Substitutions in a minibinder against a Caenorhabditis remanei Smr domain-containing protein

The target is an Smr domain-containing protein from Caenorhabditis remanei.

Target sequence: MNFEQHQSIGIMWWLERSEVVHNSTFYAVKTALMTQVNRLHKKRKETKVKKEKKKIVDEINNKIIEFHDTYCLQNEYDLHGMTEKGALKYVEKRVNEVGHNFDLFIVTGRGKHSANGCSAIKNGLMRKFKSRVQINPRNPGELMLEKREK

Starting binder sequence: SERRVRRAVRRYRRLRERVSRELARAGEPNGPERLKEAKRRFGEAQIELRAYLDGPDRPALIRALRE

Backbone model:
């Protein structure tokens, strides 16, 4: 399958995916989660003790993972709010579990304050998964990890 | 065949909507189990559509998705 075929397929799947699962209940739960996550990030930045910072980091990442495991499809992920290390570890786990069945669609954010528009999570995923990564041409804050049999 | 592909796309869309409905009802009795089953069935439909995408029925799939 050539590059143009992959991009065309990705665009059709990304477009179709974006409109259907996300009802008002989903958004209410996600908004409540992100409010909690933002408060935890503020607390993390104000915390001076390394052990307590790590507990806060773990809480942030675990809350986001629990939300995805409960409310999201097996092939859709929004990593916004996660730490880079936590996000990469989670994605690697999910690739191992379901990446042979699905392309994985991942929202990482654009990094609006960056000159190149990239986030640390996006860059980390591109380094780790390399040619498996396709970027959504209509939303550079969204990636696709191609399905692979092995 | 094009009819089989269109049927698969309609099933895919209905199961996707079922996931949304079970998400809205997740707090009801047996809600978590119904949501888990809805997500499983939708996953099977996704795998089926991917098989059409990777095979000779790709043009039919793309046409059906545009409907």
């Amino acid at each position: 399958m050539n590059f143009e075929q992959h991009q065309s397929i990705g665009i059709m799947w990304w477009l179709e995916r974006s409109e259907v699962v996300h009802n008002s209940t989903f958004y209410a739960v996600k908004t409540a989660l992100m409010t909690q996550v933002n408060r935890l990030h503020k607390k993390r930045k104000e915390t001076k003790v390394k052990k307590e910072k790590k507990k806060i980091v773990d809480e942030i990442n675990n809350k986001i993972i629990e939300f995805h495991d409960t409310y999201c499809l097996q092939n859709e992920y929004d990593l916004h709010g996660m730490t880079e290390k936590g996000a990469l570890k989670y994605v690697e786990k999910r690739v191992n579990e379901v990446g042979h069945n699905f392309d994985l669609f991942i929202v990482t954010g654009r990094g609006k304050h960056s000159a190149n528009g990239c986030s640390a999570i996006k860059n980390g995923l591109m380094r780790k998964f390399k040619s498996r990564v396709q970027i959504n041409p209509r939303n550079p804050g969204e990636l696709m990890l191609e399905k692979r049999e092995k | 065949s094009e009819r089989r592909v269109r049927r698969a796309v309609r099933r895919y869309r209905r199961l996707r909507e079922r996931v949304s409905r079970e998400l809205a009802r997740a707090g009801e009795p047996n809600g978590p189990e119904r949501l888990k089953e809805a997500k499983r069935r939708f996953g099977e439909a996704q795998i089926e559509l991917r098989a059409y995408l990777d095979g000779p029925d790709r043009p039919a799939l793309i046409r059906a998705l545009r409907e």

None of these binders was made or assayed; all structures and binding effects are computed predictions.

1. L23K/R66Y. Binder L23, in helix 1, rests against target F26 and Y71, while R66 in helix 3 grazes target M12. The modelled interaction gets much weaker, and the mutant has no reliable placement. A charged lysine probably suits the aromatic patch poorly, though the tyrosine may share the blame.

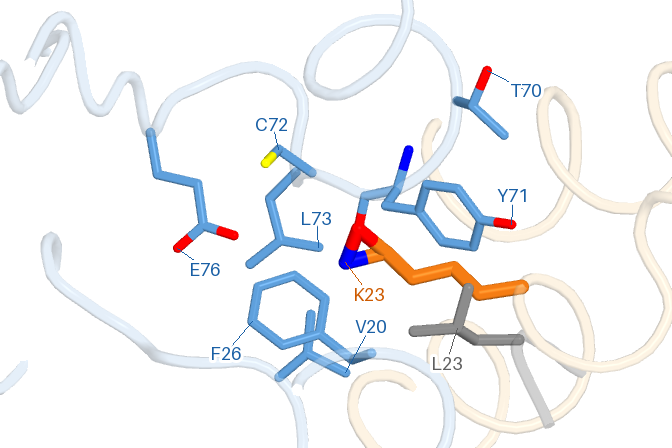
L23K near target F26 and Y71, with the old side chain gray, the new one orange and target residues blue. Each close-up shows one of several predicted models, with close polar atoms joined by dashes; the description keeps to bonds found in a majority of the models.

2. L65T. The helix 3 leucine has only glancing contact with target M12 and E16. Predicted affinity is about unchanged. Threonine meets target W14 and some polar contacts rearrange elsewhere, with no net benefit, so the starting design stays.

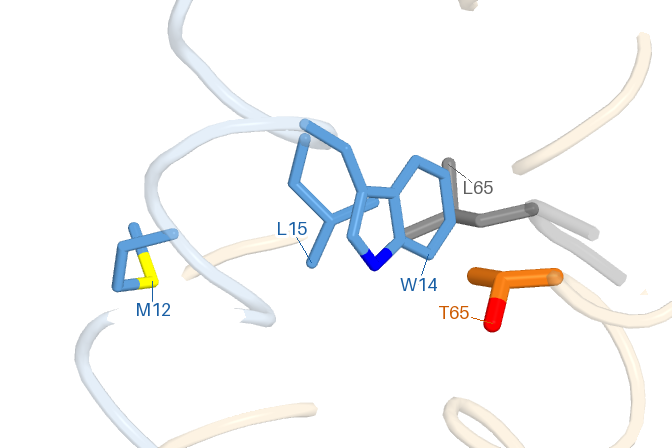
L65T with target M12, W14 and L15.

3. Y12F. This helix 1 tyrosine lies against target E16. By the score, the mutant is level with the start and is not kept. Phenylalanine makes no lasting target contact, suggesting that the tyrosine hydroxyl contributes little here.

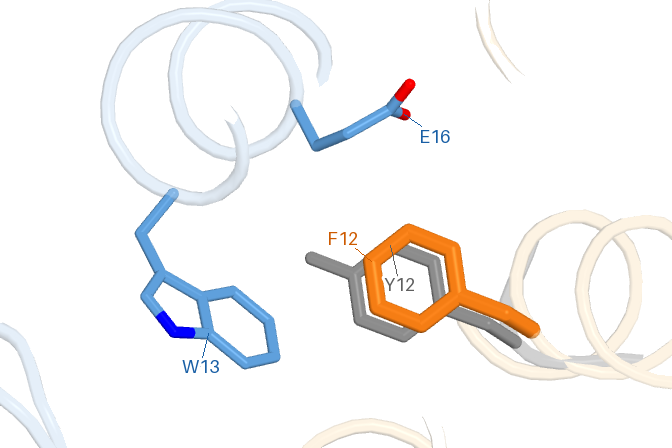
Y12F with target W13 and E16.

4. L35V. Binder L35, in helix 2, just brushes target T70. The mutant is far less likely to bind, by the model, which cannot place it with confidence. So light a contact does not explain the loss; the shorter, beta-branched valine may support the binder's own helix less well.

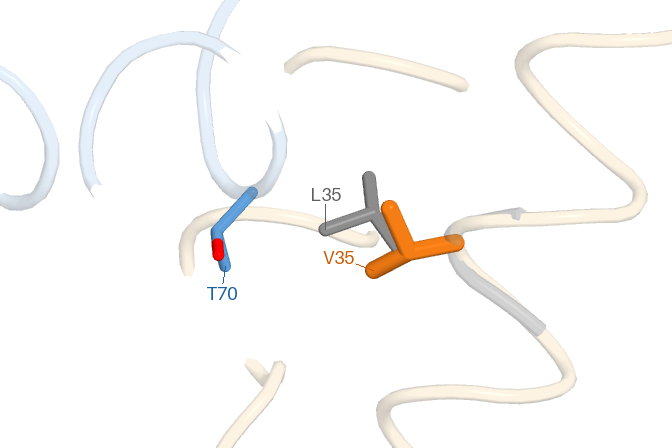
L35V, laid onto the earlier design's pose, with target T70.

5. F42L. The helix 2 phenylalanine sits against target L73. Predicted affinity is much lower, and no dependable complex emerges. Leucine is also hydrophobic, so the size or flat face of the ring is probably what matters.

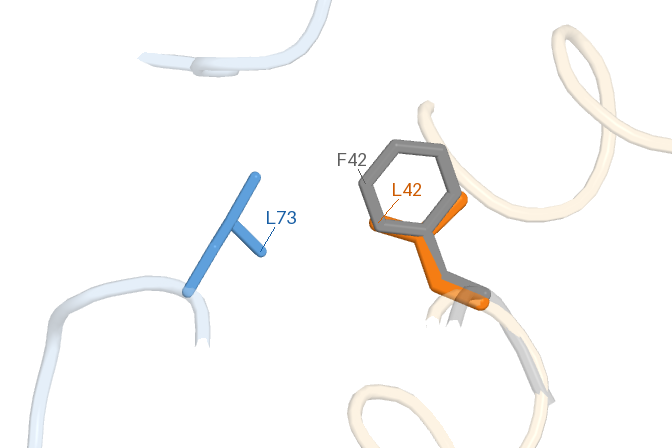
F42L with target L73.

6. A26I. This alanine, in the loop after helix 1, has no regular contact with the target. The modelled interaction gets stronger, and the mutant becomes the best design so far. Isoleucine reaches target Y71, while binder R16 trades target V20 for V21. The gain likely comes from covering more of the tyrosine ring with nonpolar surface.

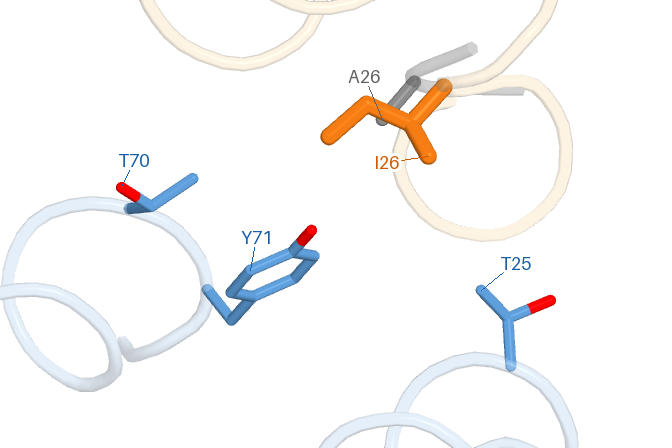
A26I with target T25, T70 and Y71.

7. R16M/S20H. In helix 1, R16 forms a salt bridge with target E16 and touches target E19 and V21, and the backbone of S20 hydrogen-bonds to target N23. The mutant is far inferior by the score to the A26I design, and its position is uncertain. Histidine may be too bulky where the helix runs close to the target loop, but the two substitutions cannot be separated.

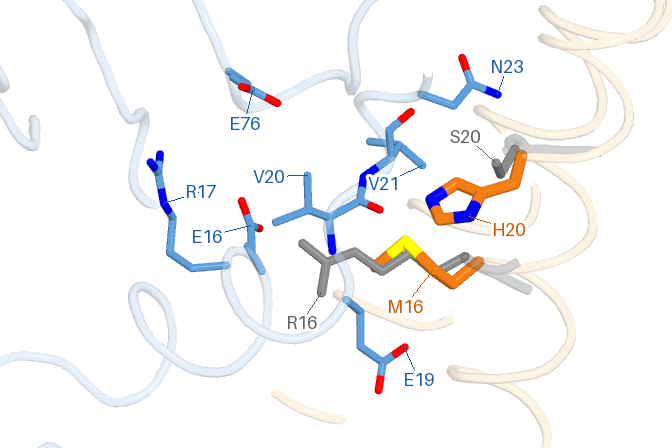
R16M and S20H with target E16, E19, V20, V21 and N23.

8. R13L/L23Y. Binder R13, in helix 1, pairs with the charge of target E16, and L23 contacts target N23, F26 and Y71. Predicted affinity falls steeply, with no trustworthy binding mode. Tyrosine could crowd the target's two rings, and leucine cannot form the salt bridge; either may contribute.

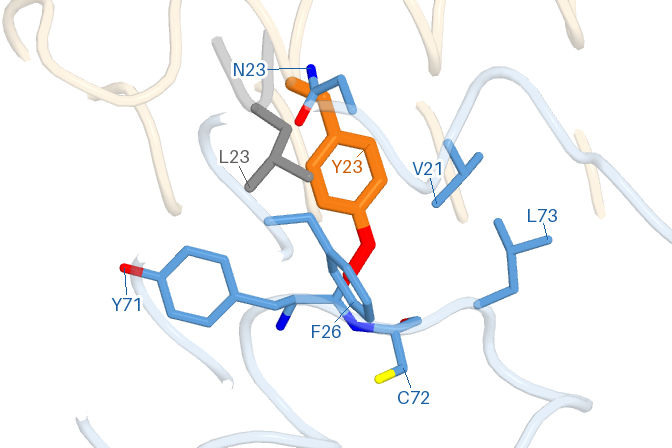
L23Y with target N23, F26 and Y71.

9. L35Y/R66Q. Binder L35 skims target T70, and R66 has no stable contact in the best design so far. The mutant is about as likely to bind, by the model, and is not adopted. Y35 leans on target Y71 and hydrogen-bonds to its backbone, while Q66 stays clear of the target. Position 35 appears to have room for a large ring, although the added contacts bring no overall gain.

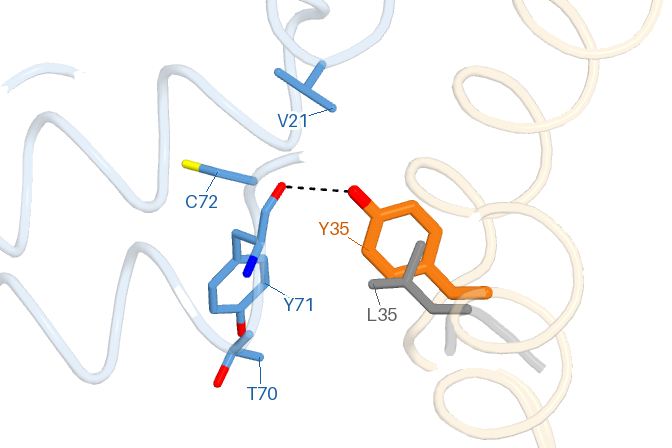
L35Y with target T70, Y71 and C72.

10. R50S/R63Q. In helix 2, R50 makes a salt bridge with target D103 and lies against the similarly charged target K147; R63 in helix 3 has no persistent target contact. The modelled interaction gets weaker. S50 hydrogen-bonds to K147, but the bridge is gone, and Q63 adds no contact. Losing the D103 pairing is the likelier cause, though it is not isolated.

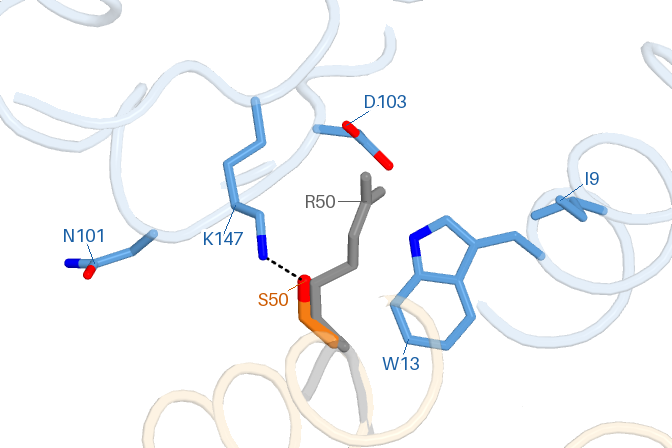
R50S with target N101, D103 and K147.

11. F42Y. The binder's F42 ring contacts target L73. Predicted affinity holds roughly steady, and the A26I design stays. Tyrosine keeps the L73 contact, while binder R16 and D54 lose some of theirs. Together with F42L, this suggests that the site wants an aromatic ring and tolerates a hydroxyl.

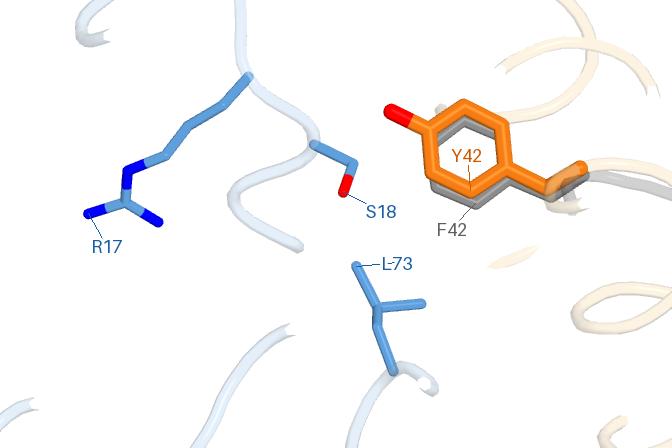
F42Y with target S18 and L73.

12. R13Q/R16E. Both binder arginines form salt bridges with target E16, and R16 also touches target E19 and V21. The mutant ties with the best design so far by the score and is set aside. The binder shifts: Q13 loses steady contact, and the new glutamate hydrogen-bonds to target S18 and rests on target V20. Binder V19, L23 and K39 gain nonpolar contacts, while S20 and Q46 lose hydrogen bonds. The two salt bridges thus seem replaceable, which also makes L23Y the stronger suspect in mutant 8.

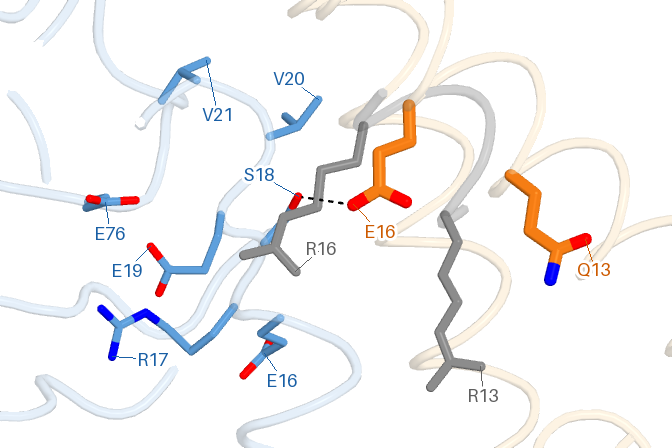
R13Q and R16E with target E16, S18, V20 and V21.

13. R50E. Binder R50 bridges to target D103, next to target K147. The mutant is much less likely to bind, by the model, and finds no convincing orientation. Glutamate might in principle pair with K147, but it puts a negative charge by D103. With R50S, this points to the aspartate as the partner that matters.

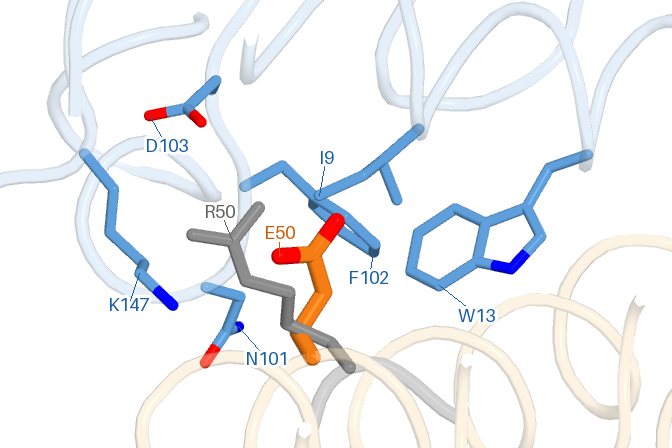
R50E with target D103 and K147.

14. Q46F. This helix 2 glutamine hydrogen-bonds to target N75 and touches target F102. Predicted affinity is far lower. Phenylalanine contacts target M12 and F105 instead. Mutant 12 tolerated losing the N75 bond, so the bulk of the ring may be as much of a problem as the missing amide.

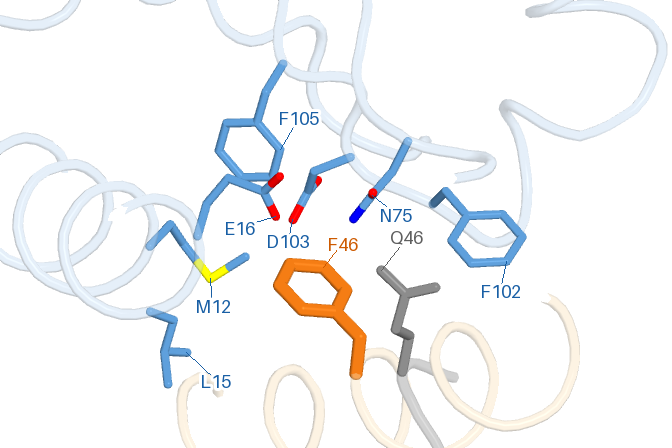
Q46F with target M12, N75, F102 and F105.

15. K39M. From helix 2, K39 hydrogen-bonds to the backbone of target D69, T70 and C72. The modelled interaction gets drastically weaker, leaving the binder without a settled position. The lysine's ammonium group probably caps the carbonyls exposed at the end of a target helix. Methionine has similar reach but cannot donate those bonds.

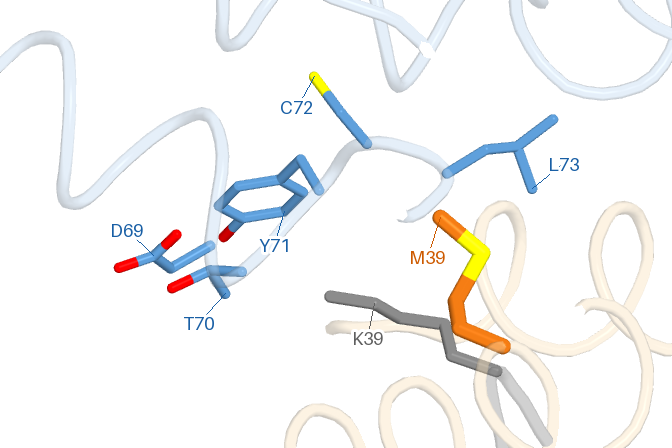
K39M with target D69, T70 and C72.

16. L23I. Binder L23 nestles against target N23, F26 and Y71. The mutant is superior by the score and, carrying A26I as well, becomes the best design so far. Isoleucine contacts target V21, T25 and F26. Binder L35 now reaches target Y71, binder Y12 moves to target L15, and R16 loses its salt bridge. With size and hydrophobicity conserved, the different branching probably lets helix 1 seat better.

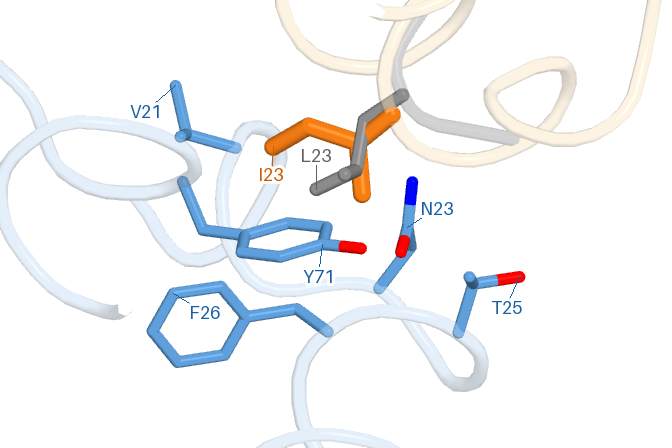
L23I with target V21, T25, F26 and Y71.

17. R16E/D54L. Binder R16 now touches target S18, and D54 in helix 2 has no consistent target contact. Predicted affinity is higher, and both substitutions are carried forward. The glutamate hydrogen-bonds to target S18 and lies on target V20, while L54 meets target M12. Binder I23, K39 and R50 gain close contacts with target Y71, C72 and D103, respectively. R16E brought no gain in mutant 12, hinting that the new hydrophobic contact helps, but that background differed and neither substitution is tried alone.

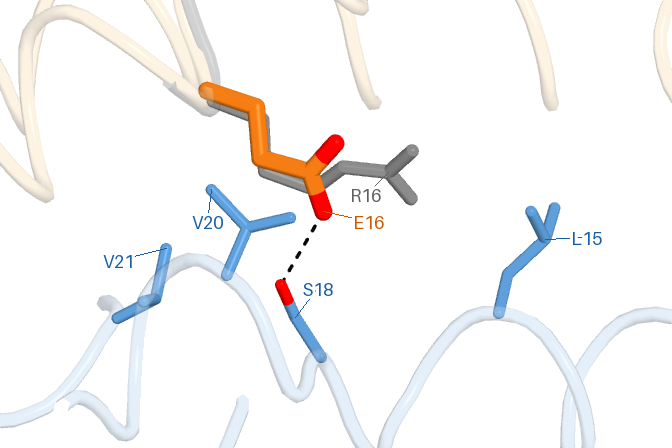
R16E with target L15, S18, V20 and V21.

18. A24T/L35H. In helix 1, A24 makes faint contact with target N23 and T25, while binder L35 sits against target Y71. The mutant is far inferior by the score, cannot be positioned reliably and is dropped. Threonine may crowd a close approach, or histidine may be too polar to replace leucine; the pair leaves this open.

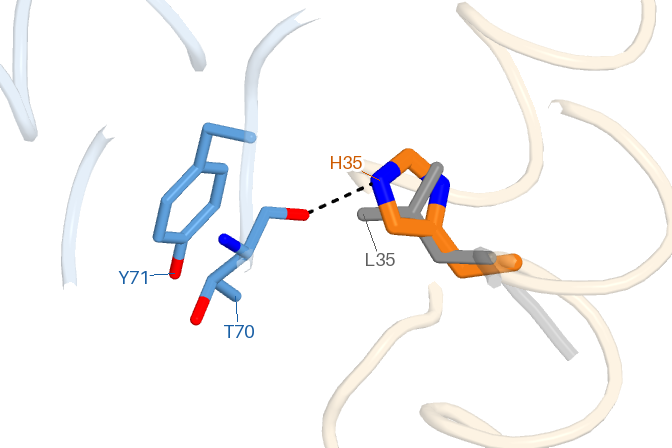
L35H with target T70 and Y71.

The best design overall is mutant 17, which carries R16E/L23I/A26I/D54L. Its predicted affinity is far higher than that of the start, and its interface is modelled with confidence.

Final binder sequence: SERRVRRAVRRYRRLEERVSREIARIGEPNGPERLKEAKRRFGEAQIELRAYLLGPDRPALIRALRE

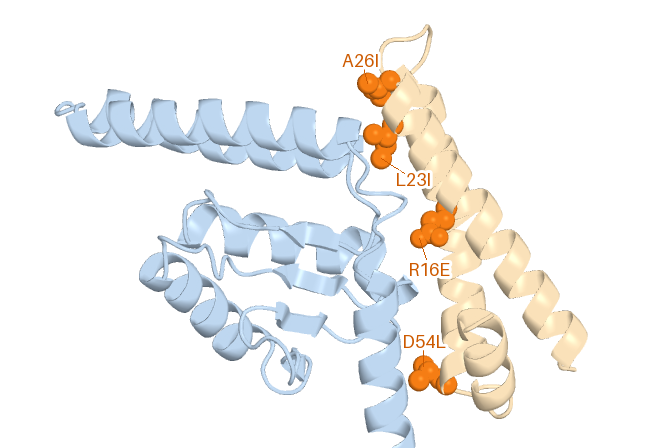
The final complex, with the target pale blue, the binder pale orange and side chains that differ from the start as orange spheres.

The predictions favor aliphatic side chains around target F26 and Y71: isoleucine at binder positions 23 and 26, with leucine at 35. Along helix 2, they favor lysine at 39 for the backbone of target D69, T70 and C72, an aromatic ring at 42 for target L73, glutamine at 46 for target N75, and arginine at 50 for target D103. Glutamate at 16, by target S18, and leucine at 54, on target M12, are favored as a pair. Binder L53, I62 and L65 extend the nonpolar contact along the target helix bearing I11 to L15, though the first two are never varied and L65 tolerates threonine.

The predictions argue against valine at binder position 35, methionine at 39, leucine at 42, phenylalanine at 46 and a negative charge at 50. Lysine or tyrosine at 23, serine at 50, and the pairs R16M/S20H and A24T/L35H also look best avoided, although that evidence comes only from double mutants.